# A nanobody against a TPR protein from Nonomuraea

The target is a tetratricopeptide repeat (TPR) protein from Nonomuraea, possibly one domain of a longer chain. The site is a largely helical surface where nonpolar and charged side chains mingle, near both ends of the sequence.

Target sequence: MNNLGLALREVRRFEEAIAAHEQATAIHREVGDRHAEGRALNNVGIALQQVWRFEEAIASHQQAATIFEAFGDHYSRDIALANLAEDRRLRDE

Starting nanobody: QVQLVESGGGLVQAGGSLRLSCAASGSLTRHAVMGWYRQAPGKQRELVAAIKPKGKTLYADSVKGRFTLSRDNAKNTVYLQMNSLKPEDTAVYYCNVEDRRSYWGQGTQVTVSS

In silico complex, binder last:
């Protein structure tokens, strides 16, 4: 395994990703940057899905979609809604 | 409201085995995912294993082949059989149930001496 392959495997640590994105969410909320909060919530949801924390993932993606809808950002909203649908599909599998 | 009761932790020599149990009180939906996380001193909590109601399992790479997760749906209980234990497995082990919200046990210490 080369050094690039090892580095990429190390960044697939989903629990570390959850913590980092939750910190980002809290910072964005504190400074009032709602759109950035939406992006961070979507990333939290993706990481939660990977560790089968489906109900938390669903909640994060729902909140992200709500934020994006409020900004009229339908592109990002539709991505969050697709992630939410995938959460439910995997939960029910 | 769900409460989790963990048992089975302790001190064991490297190469030994332990079995953890976690019983959930209260009603769980048909979607409830049960599992175990662990946290070693100075490290972030990490997933060890998770199991869906129908029995599909997910394991951390570090425990595959050594740990086996099973569940008894009639008792709302999950079991973690830990074989070939290593000092690196030393941590507080937390039961987790994901069912409408996330529920966590108080943790049980597992210590593996060399």
């Amino acid at each position: 395994m080369n050094n690039l392959g090892l580095a990429l495997r190390e960044v697939r640590r989903f629990e570390e990703a959850i913590a980092a994105h939750e910190q980002a969410t809290a910072i964005h909320r504190e400074v009032g940057d709602r759109h950035a909060e939406g992006r961070a919530l979507n990333n939290v949801g993706i990481a939660l899905q990977q560790v089968w924390r489906f109900e938390e993932a669903i909640a994060s993606h729902q909140q992200a979609a709500t934020i994006f809808e409020a900004f009229g950002d339908h592109y990002s909203r539709d991505i969050a809604l697709a992630n939410l649908a995938e959460d439910r599909r995997l939960r029910d599998e | 409201q769900v409460q989790l009761v963990e048992s089975g932790g302790g001190l064991v020599q490297a190469g030994g085995s332990l079995r953890l149990s976690c019983a959930a009180s209260g009603s769980l939906t048909r979607h409830a995912v049960m599992g175990w996380y662990r946290q070693a001193p100075g490290k972030q909590r990490e997933l060890v294993a998770a199991i869906k109601p129908k029995g599909k399992t997910l394991y951390a790479d570090s425990v595959k082949g050594r740990f086996t997760l099973s569940r008894d749906n009639a008792k709302n209980t999950v079991y973690l059989q830990m074989n070939s234990l290593k000092p690196e497995d030393t941590a507080v082990y937390y039961c987790n149930v994901e069912d409408r919200r996330s529920y966590w046990g108080q943790g049980t210490q597992v210590t593996v001496s060399s």

Residues are numbered sequentially along each chain, without an antibody numbering scheme. All structures and effects here come from comparing computed models of the complex, and none is measured.

At the start, the binder's V33, K52, K56 and L58 gather around the target's W52. Its first two binding loops, CDR1 and CDR2, reach the target's tail at R91 to E93, while CDR3 lies beside the target's R53 and E56. Each variant is an edit of the best design so far, the incumbent, and is judged against it.

## The CDR3 edge

Q: What happens when E98→K reverses a charge in the binder's CDR3?

A: Predicted affinity increases, and this variant becomes the incumbent. E98 forms a salt bridge with the target's R53 but sits close to the like-charged E56. Lysine gives up the bridge and lies against the target's W52 and R53. The pose shifts too: the binder's H31 trades its hydrogen bond to the target's D92 for one to R91, and meets E55. Relief of repulsion may contribute, though it cannot be separated from the repositioning.

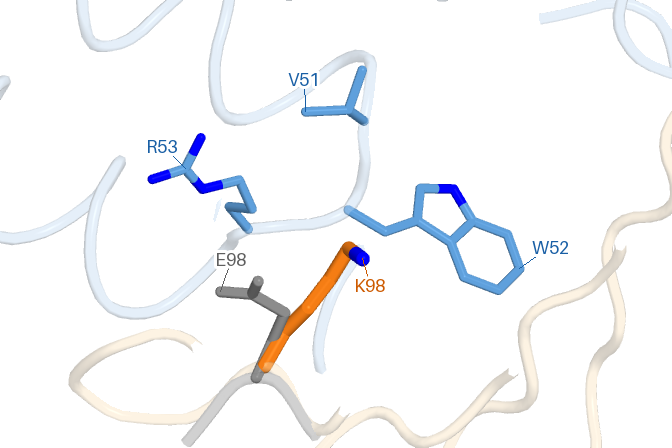
The binder's E98→K, with the old binder laid onto the new pose, the old side chain gray, the new one orange and the target's V51, W52 and R53 blue. These views use one predicted model apiece and draw its polar contacts as dashes; only those that persist from model to model count as bonds in the text.

Q: How does S102→N fare, farther along CDR3?

A: It is predicted to weaken binding greatly. Serine only grazes the target's R53 and E56, and asparagine settles against R53. Elsewhere, however, the binder's V33 loses the target's W52, while its L58 and Y59 lose the target's L6. Those distant losses may outweigh the local gain.

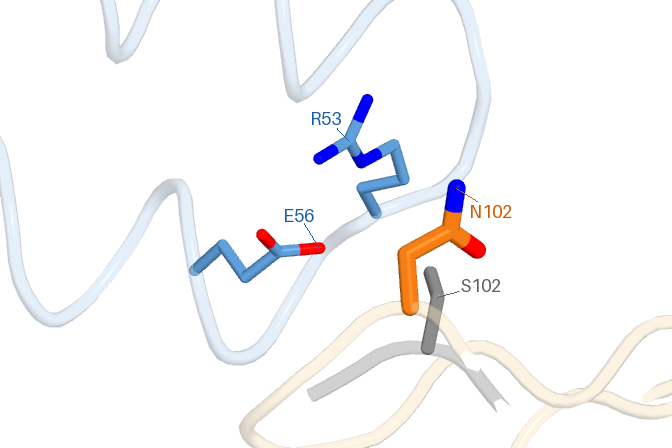
The binder's S102→N beside the target's R53 and E56.

## CDR1 and CDR2

Q: Can leucine stand in for a CDR2 lysine, as in K52→L?

A: The variant comes out far behind in the prediction. The binder's K52 lies along the target's W52 and F54, hydrogen-bonds to the backbone of L90 and forms a salt bridge with E93. Leucine keeps a nonpolar surface but lacks the reach and charged tip, a likely reason the variant cannot be placed reliably on the target.

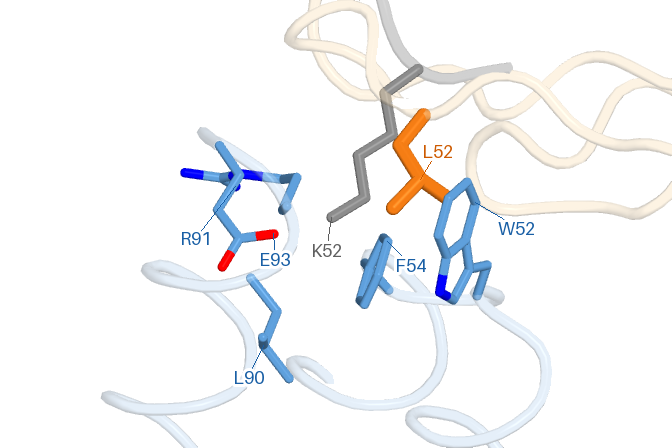
The binder's K52→L, laid onto the earlier pose, with the target's W52, F54, L90 and E93.

Q: What does H31→Q do in CDR1?

A: This edit is expected to hurt badly. Histidine rests against the target's E55 and R91 and hydrogen-bonds to R91. Glutamine can also make hydrogen bonds, yet no dependable pose emerges, which suggests that the flat ring matters as well as its polarity.

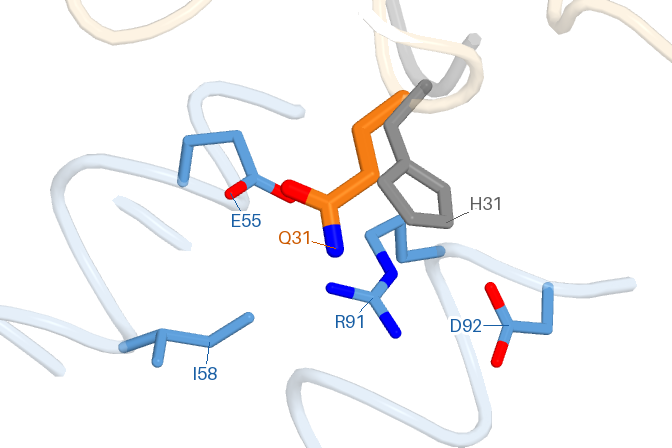
The binder's H31→Q, laid onto the earlier pose, near the target's E55, R91 and D92.

Q: What follows from trimming one carbon in CDR2 with I51→V?

A: Predicted affinity decreases sharply, and the docking becomes uncertain. The binder's I51 hardly meets the target's W52, so contacts do not explain the result. Isoleucine may support CDR2 from within the nanobody.

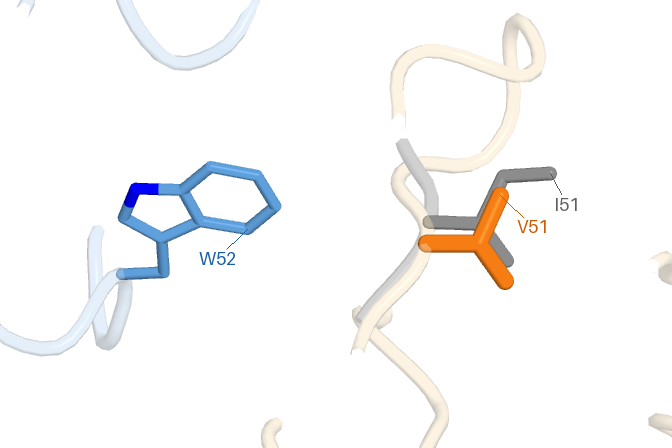
The binder's I51→V near the target's W52.

Q: And T57→P, on the other side of CDR2?

A: It is predicted to destabilize the complex severely, leaving no trustworthy pose. Threonine only brushes the target's W52. Proline removes a backbone NH and restricts the chain, so it may distort the stretch carrying the binder's K56 and L58.

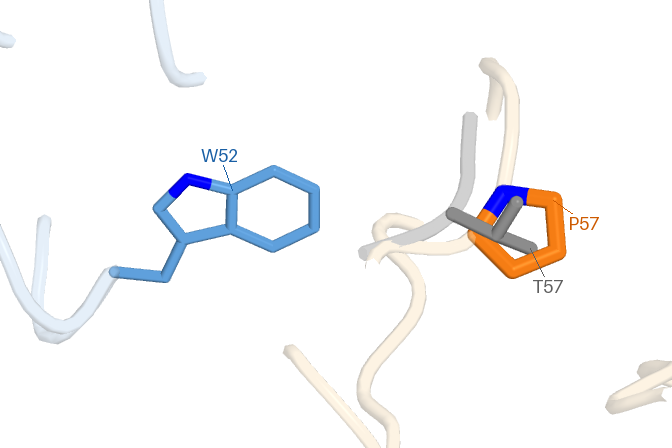
The binder's T57→P, laid onto the earlier pose, near the target's W52.

Q: What about shortening the next residue with L58→V?

A: This variant also falls far behind in the prediction. The binder's leucine touches both L6 and W52 of the target. Valine is shorter and branches nearer the backbone, so it may fail to span them, although the pose is too uncertain to tell.

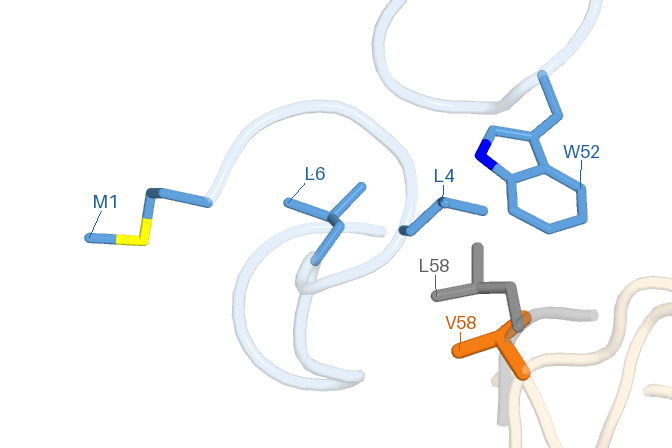
The binder's L58→V with the target's L4, L6 and W52.

## Around the target's W52

Q: How does an aromatic ring do in CDR3, with K98→Y?

A: The edit is predicted to weaken binding. Lysine lies against the target's W52 and R53, whereas tyrosine touches R53, E55 and E56 and hydrogen-bonds to E56, including its backbone. But the pose shifts: the binder's H31 leaves the target's E55 and swaps its R91 hydrogen bond back to D92, and the binder's V33 loses the target's F54. The new bonds seem to cost a better overall fit.

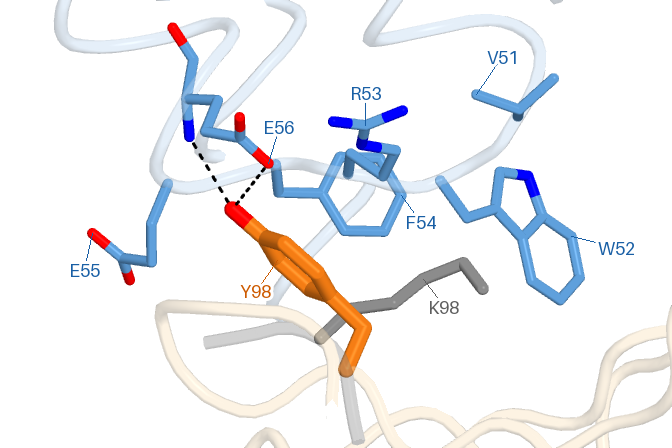
The binder's K98→Y with the target's W52, R53, E55 and E56.

Q: What does the same ring do in CDR2, with L58→Y?

A: A large drop in affinity is predicted, with no well-defined placement. Where leucine fits against the target's L6 and W52, tyrosine brings a rigid ring and a hydroxyl. Since valine also fares poorly, this spot appears to select for shape.

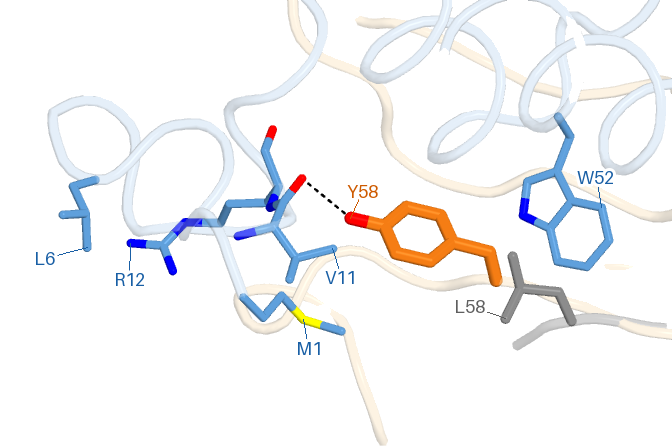
The binder's L58→Y with the target's L6, V11, R12 and W52.

Q: What comes of A50→P, at the start of CDR2?

A: It is predicted to stabilize the complex, and the incumbent now carries it along with E98→K. Alanine and proline both rest against the target's W52, while the binder's K98 loses its contact with that residue. No new partner explains the gain. Proline's ring may fit the tryptophan more closely, or steady the base of the loop.

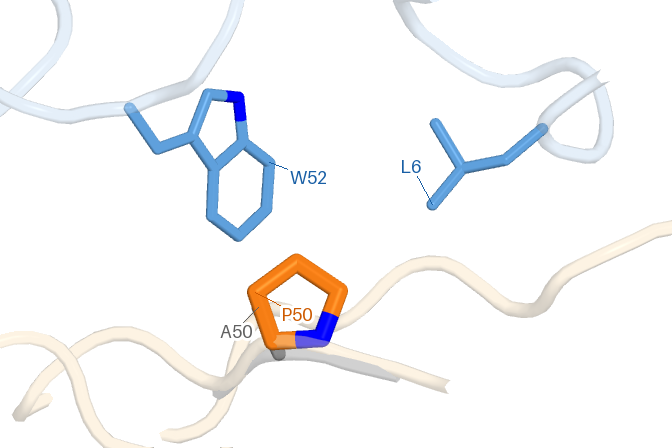
The binder's A50→P with the target's L6 and W52.

## CDR3 and the target's acidic pair

Q: What is the effect of removing a negative charge from CDR3 with D99→H?

A: The edit is expected to hurt. Both side chains only skim the target's E55 and E56. Farther off, the binder's P53 gains contact with the target's R91, but the binder's K54 loses a hydrogen bond to the backbone of the target's D92. Removing an acid near other acids brings no net benefit here, perhaps because aspartate helps shape CDR3.

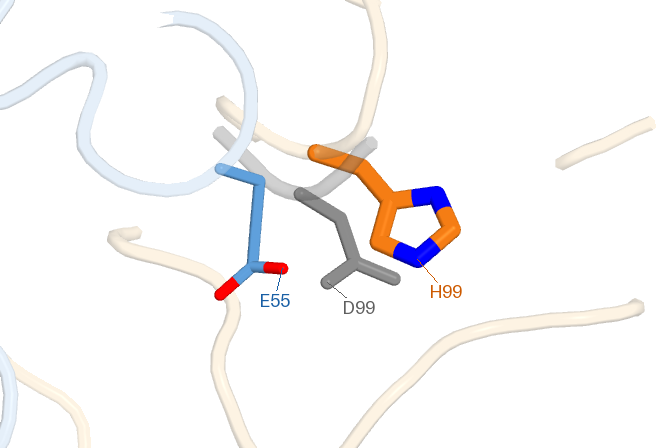
The binder's D99→H near the target's E55.

Q: And removing a positive charge from that loop with R101→S?

A: Predicted affinity is essentially unchanged, and the incumbent stays. Neither arginine nor serine does more than graze the target's E56, so this charge appears dispensable. The binder's framework residue Y37 gains a hydrogen bond to the target's E15 without evident benefit.

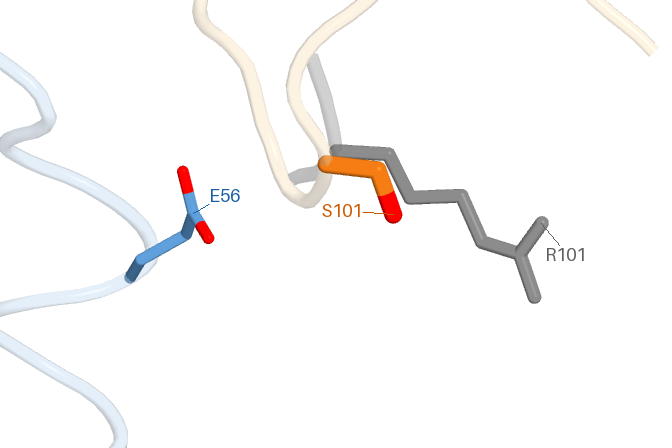
The binder's R101→S near the target's E56.

Q: How does a short, neutral side chain compare, in K98→N?

A: It comes out far behind in the prediction. Asparagine keeps lysine's contact with the target's R53 and adds hydrogen bonds to E56 and the backbone of F54 and E55. Meanwhile the binder's H31 loses the target's E55 and bonds to D92, as it does in the tyrosine variant, and the binder's K54 lets go of the target's D92 and E93. Again, local hydrogen bonds seem unable to pay for disruption elsewhere.

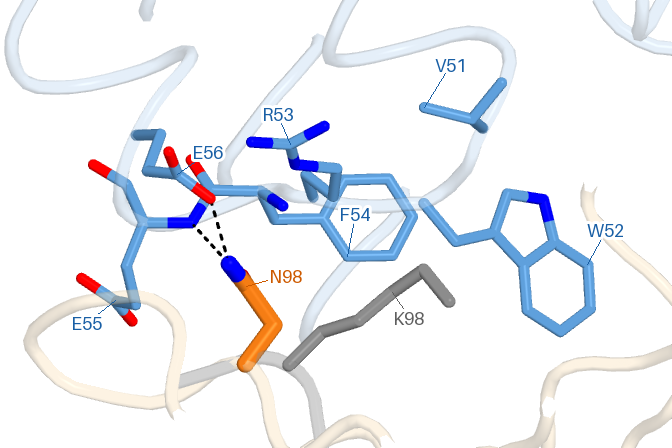
The binder's K98→N with the target's R53, F54, E55 and E56.

Q: What if the neighboring residue turns hydrophobic, with D99→I?

A: This is predicted to destabilize the complex greatly, and the binder finds no reliable position. Aspartate's faint contact with the target's E55 and E56 cannot account for that. As with histidine, an effect on the loop's conformation is plausible.

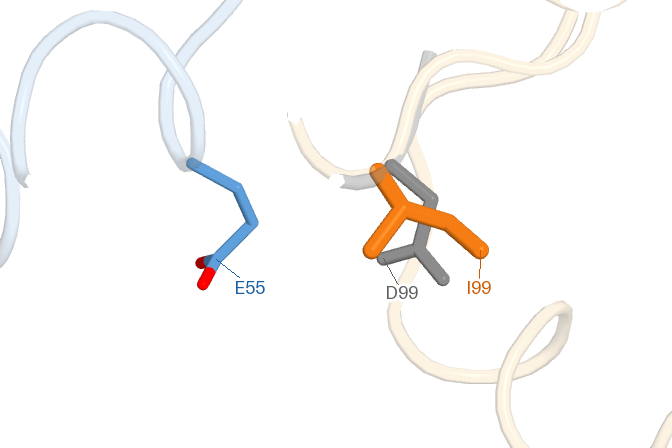
The binder's D99→I, laid onto the earlier pose, near the target's E55.

## Across CDR2 and CDR3

Q: What does dropping a hydroxyl with Y59→F do at the end of CDR2?

A: The prediction shows no real difference, so the edit is not kept. Tyrosine has no consistent target contact in this incumbent, and phenylalanine only brushes the target's L4, G5 and L6. The binder's Y37 and K64 pick up the target's E15 and L4, respectively, but the hydroxyl itself seems to matter little.

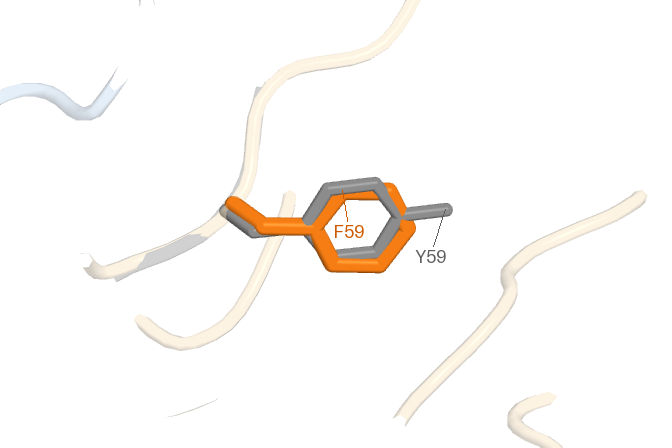
The binder's Y59→F, with no target residue close enough to be drawn.

Q: How does S102→N fare in a binder that has P50?

A: This time it is predicted to strengthen binding, and it joins the incumbent. Asparagine again turns serine's glancing contact into packing against the target's R53, but the earlier losses at W52 and L6 do not recur. The binder's Y37 also bonds to the target's E15, though variants with no benefit share that bond. Only A50→P separates the two backgrounds, so proline may hold the interface steady enough for asparagine to help.

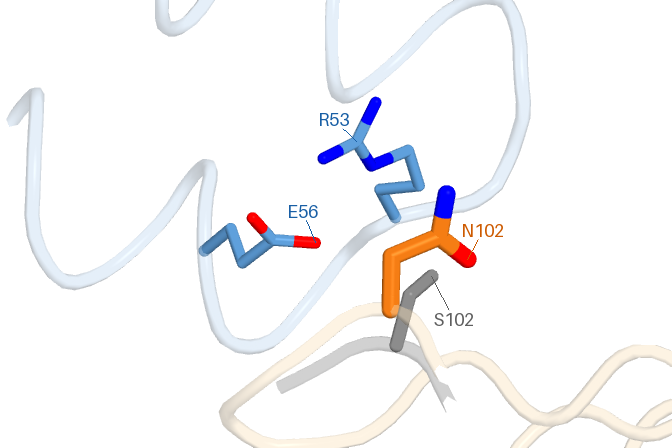
The binder's S102→N next to the target's R53 and E56.

Q: What happens with an aromatic side chain in CDR2, through K52→Y?

A: Predicted affinity decreases steeply, and the pose is unresolved. Tyrosine might lie against the target's W52 and F54 and donate a hydrogen bond, but it cannot replace lysine's salt bridge to E93. Together with the leucine variant, this suggests a need for a slender chain with a positive tip.

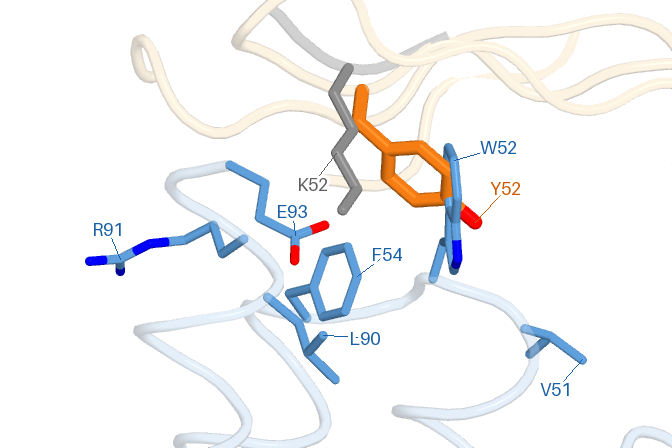
The binder's K52→Y, laid onto the earlier pose, with the target's W52, F54, L90 and E93.

Q: How about a ring without a hydroxyl in CDR2, with L58→F?

A: It is expected to hurt. Phenylalanine keeps leucine's contact with the target's W52 but loses L6, and the binder's K98 regains W52 without making up the difference. Leucine's ability to meet both nonpolar partners probably sets it apart from every replacement tried.

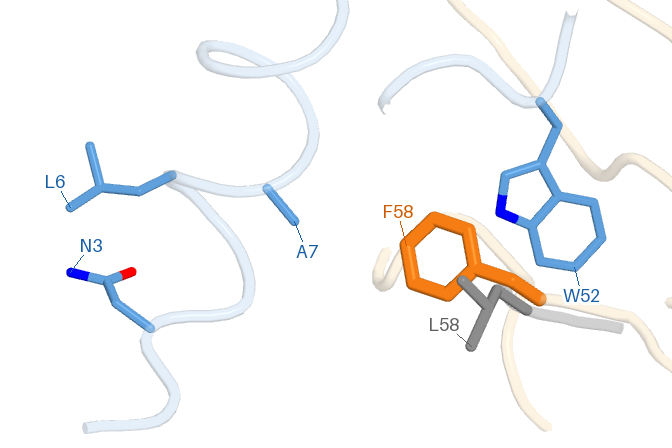
The binder's L58→F with the target's L6, A7 and W52.

Q: What does removing a CDR3 side chain with R100→G do?

A: The variant comes out behind in the prediction. Both residues sit at the fringe of the target's E55 and E56, and no changed contact explains the loss. Glycine may loosen the loop, or remove a longer-range attraction to those acids.

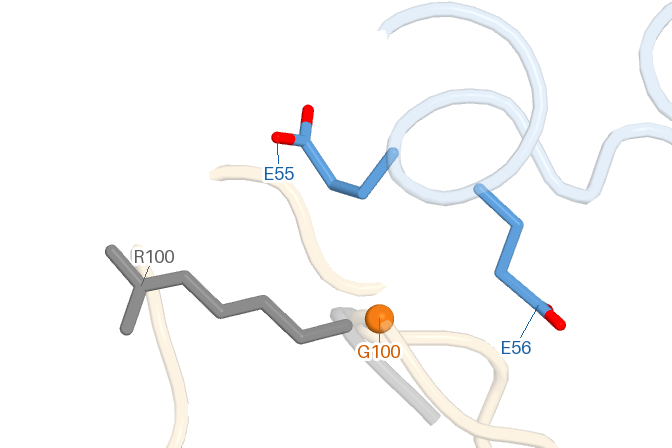
The binder's R100→G near the target's E55 and E56.

## The whole interface

The best design combines E98→K, A50→P and S102→N. It comes out far ahead of the start in the prediction, and its interface is modelled with confidence.

Final nanobody: QVQLVESGGGLVQAGGSLRLSCAASGSLTRHAVMGWYRQAPGKQRELVAPIKPKGKTLYADSVKGRFTLSRDNAKNTVYLQMNSLKPEDTAVYYCNVKDRRNYWGQGTQVTVSS

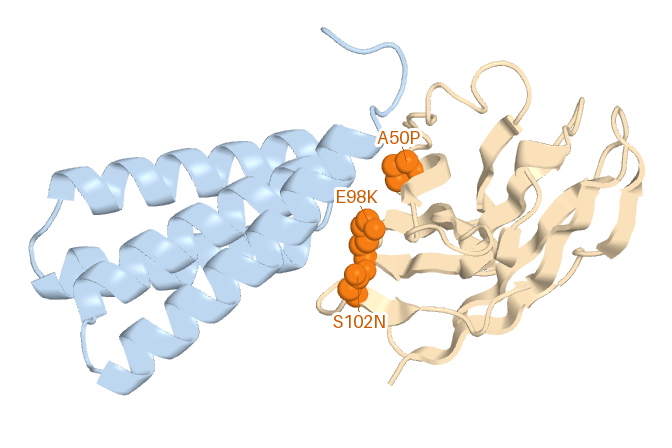
The whole final complex, with the target pale blue, the binder pale orange and the side chains that differ from the start as orange spheres.

The predictions favor a binder that surrounds the target's W52 with closely fitted side chains: V33, P50, the stem of K52, and L58. At binder position 58 they favor leucine, which also reaches the target's L6, over shorter or aromatic residues. The binder's framework extends this surface, with L47 against the target's L6 and V11, and Y37 bonded to E15.

At the target's acidic tail they favor lysine at binder position 52, linking the L90 backbone and E93, with the binder's K54 and K56 alongside. At binder position 31 they favor histidine, between the target's E55 and R91. Beside the target's R53 they favor lysine at binder position 98, and asparagine at 102 only when P50 is present.

The binder's R101 and Y59 each tolerate the substitution tried, but the predictions argue against treating I51, T57, D99 or R100 as free to change merely because they make little contact. They also disfavor adding hydrogen bonds from binder position 98 at the expense of the hold that CDR1 and CDR2 have on the target.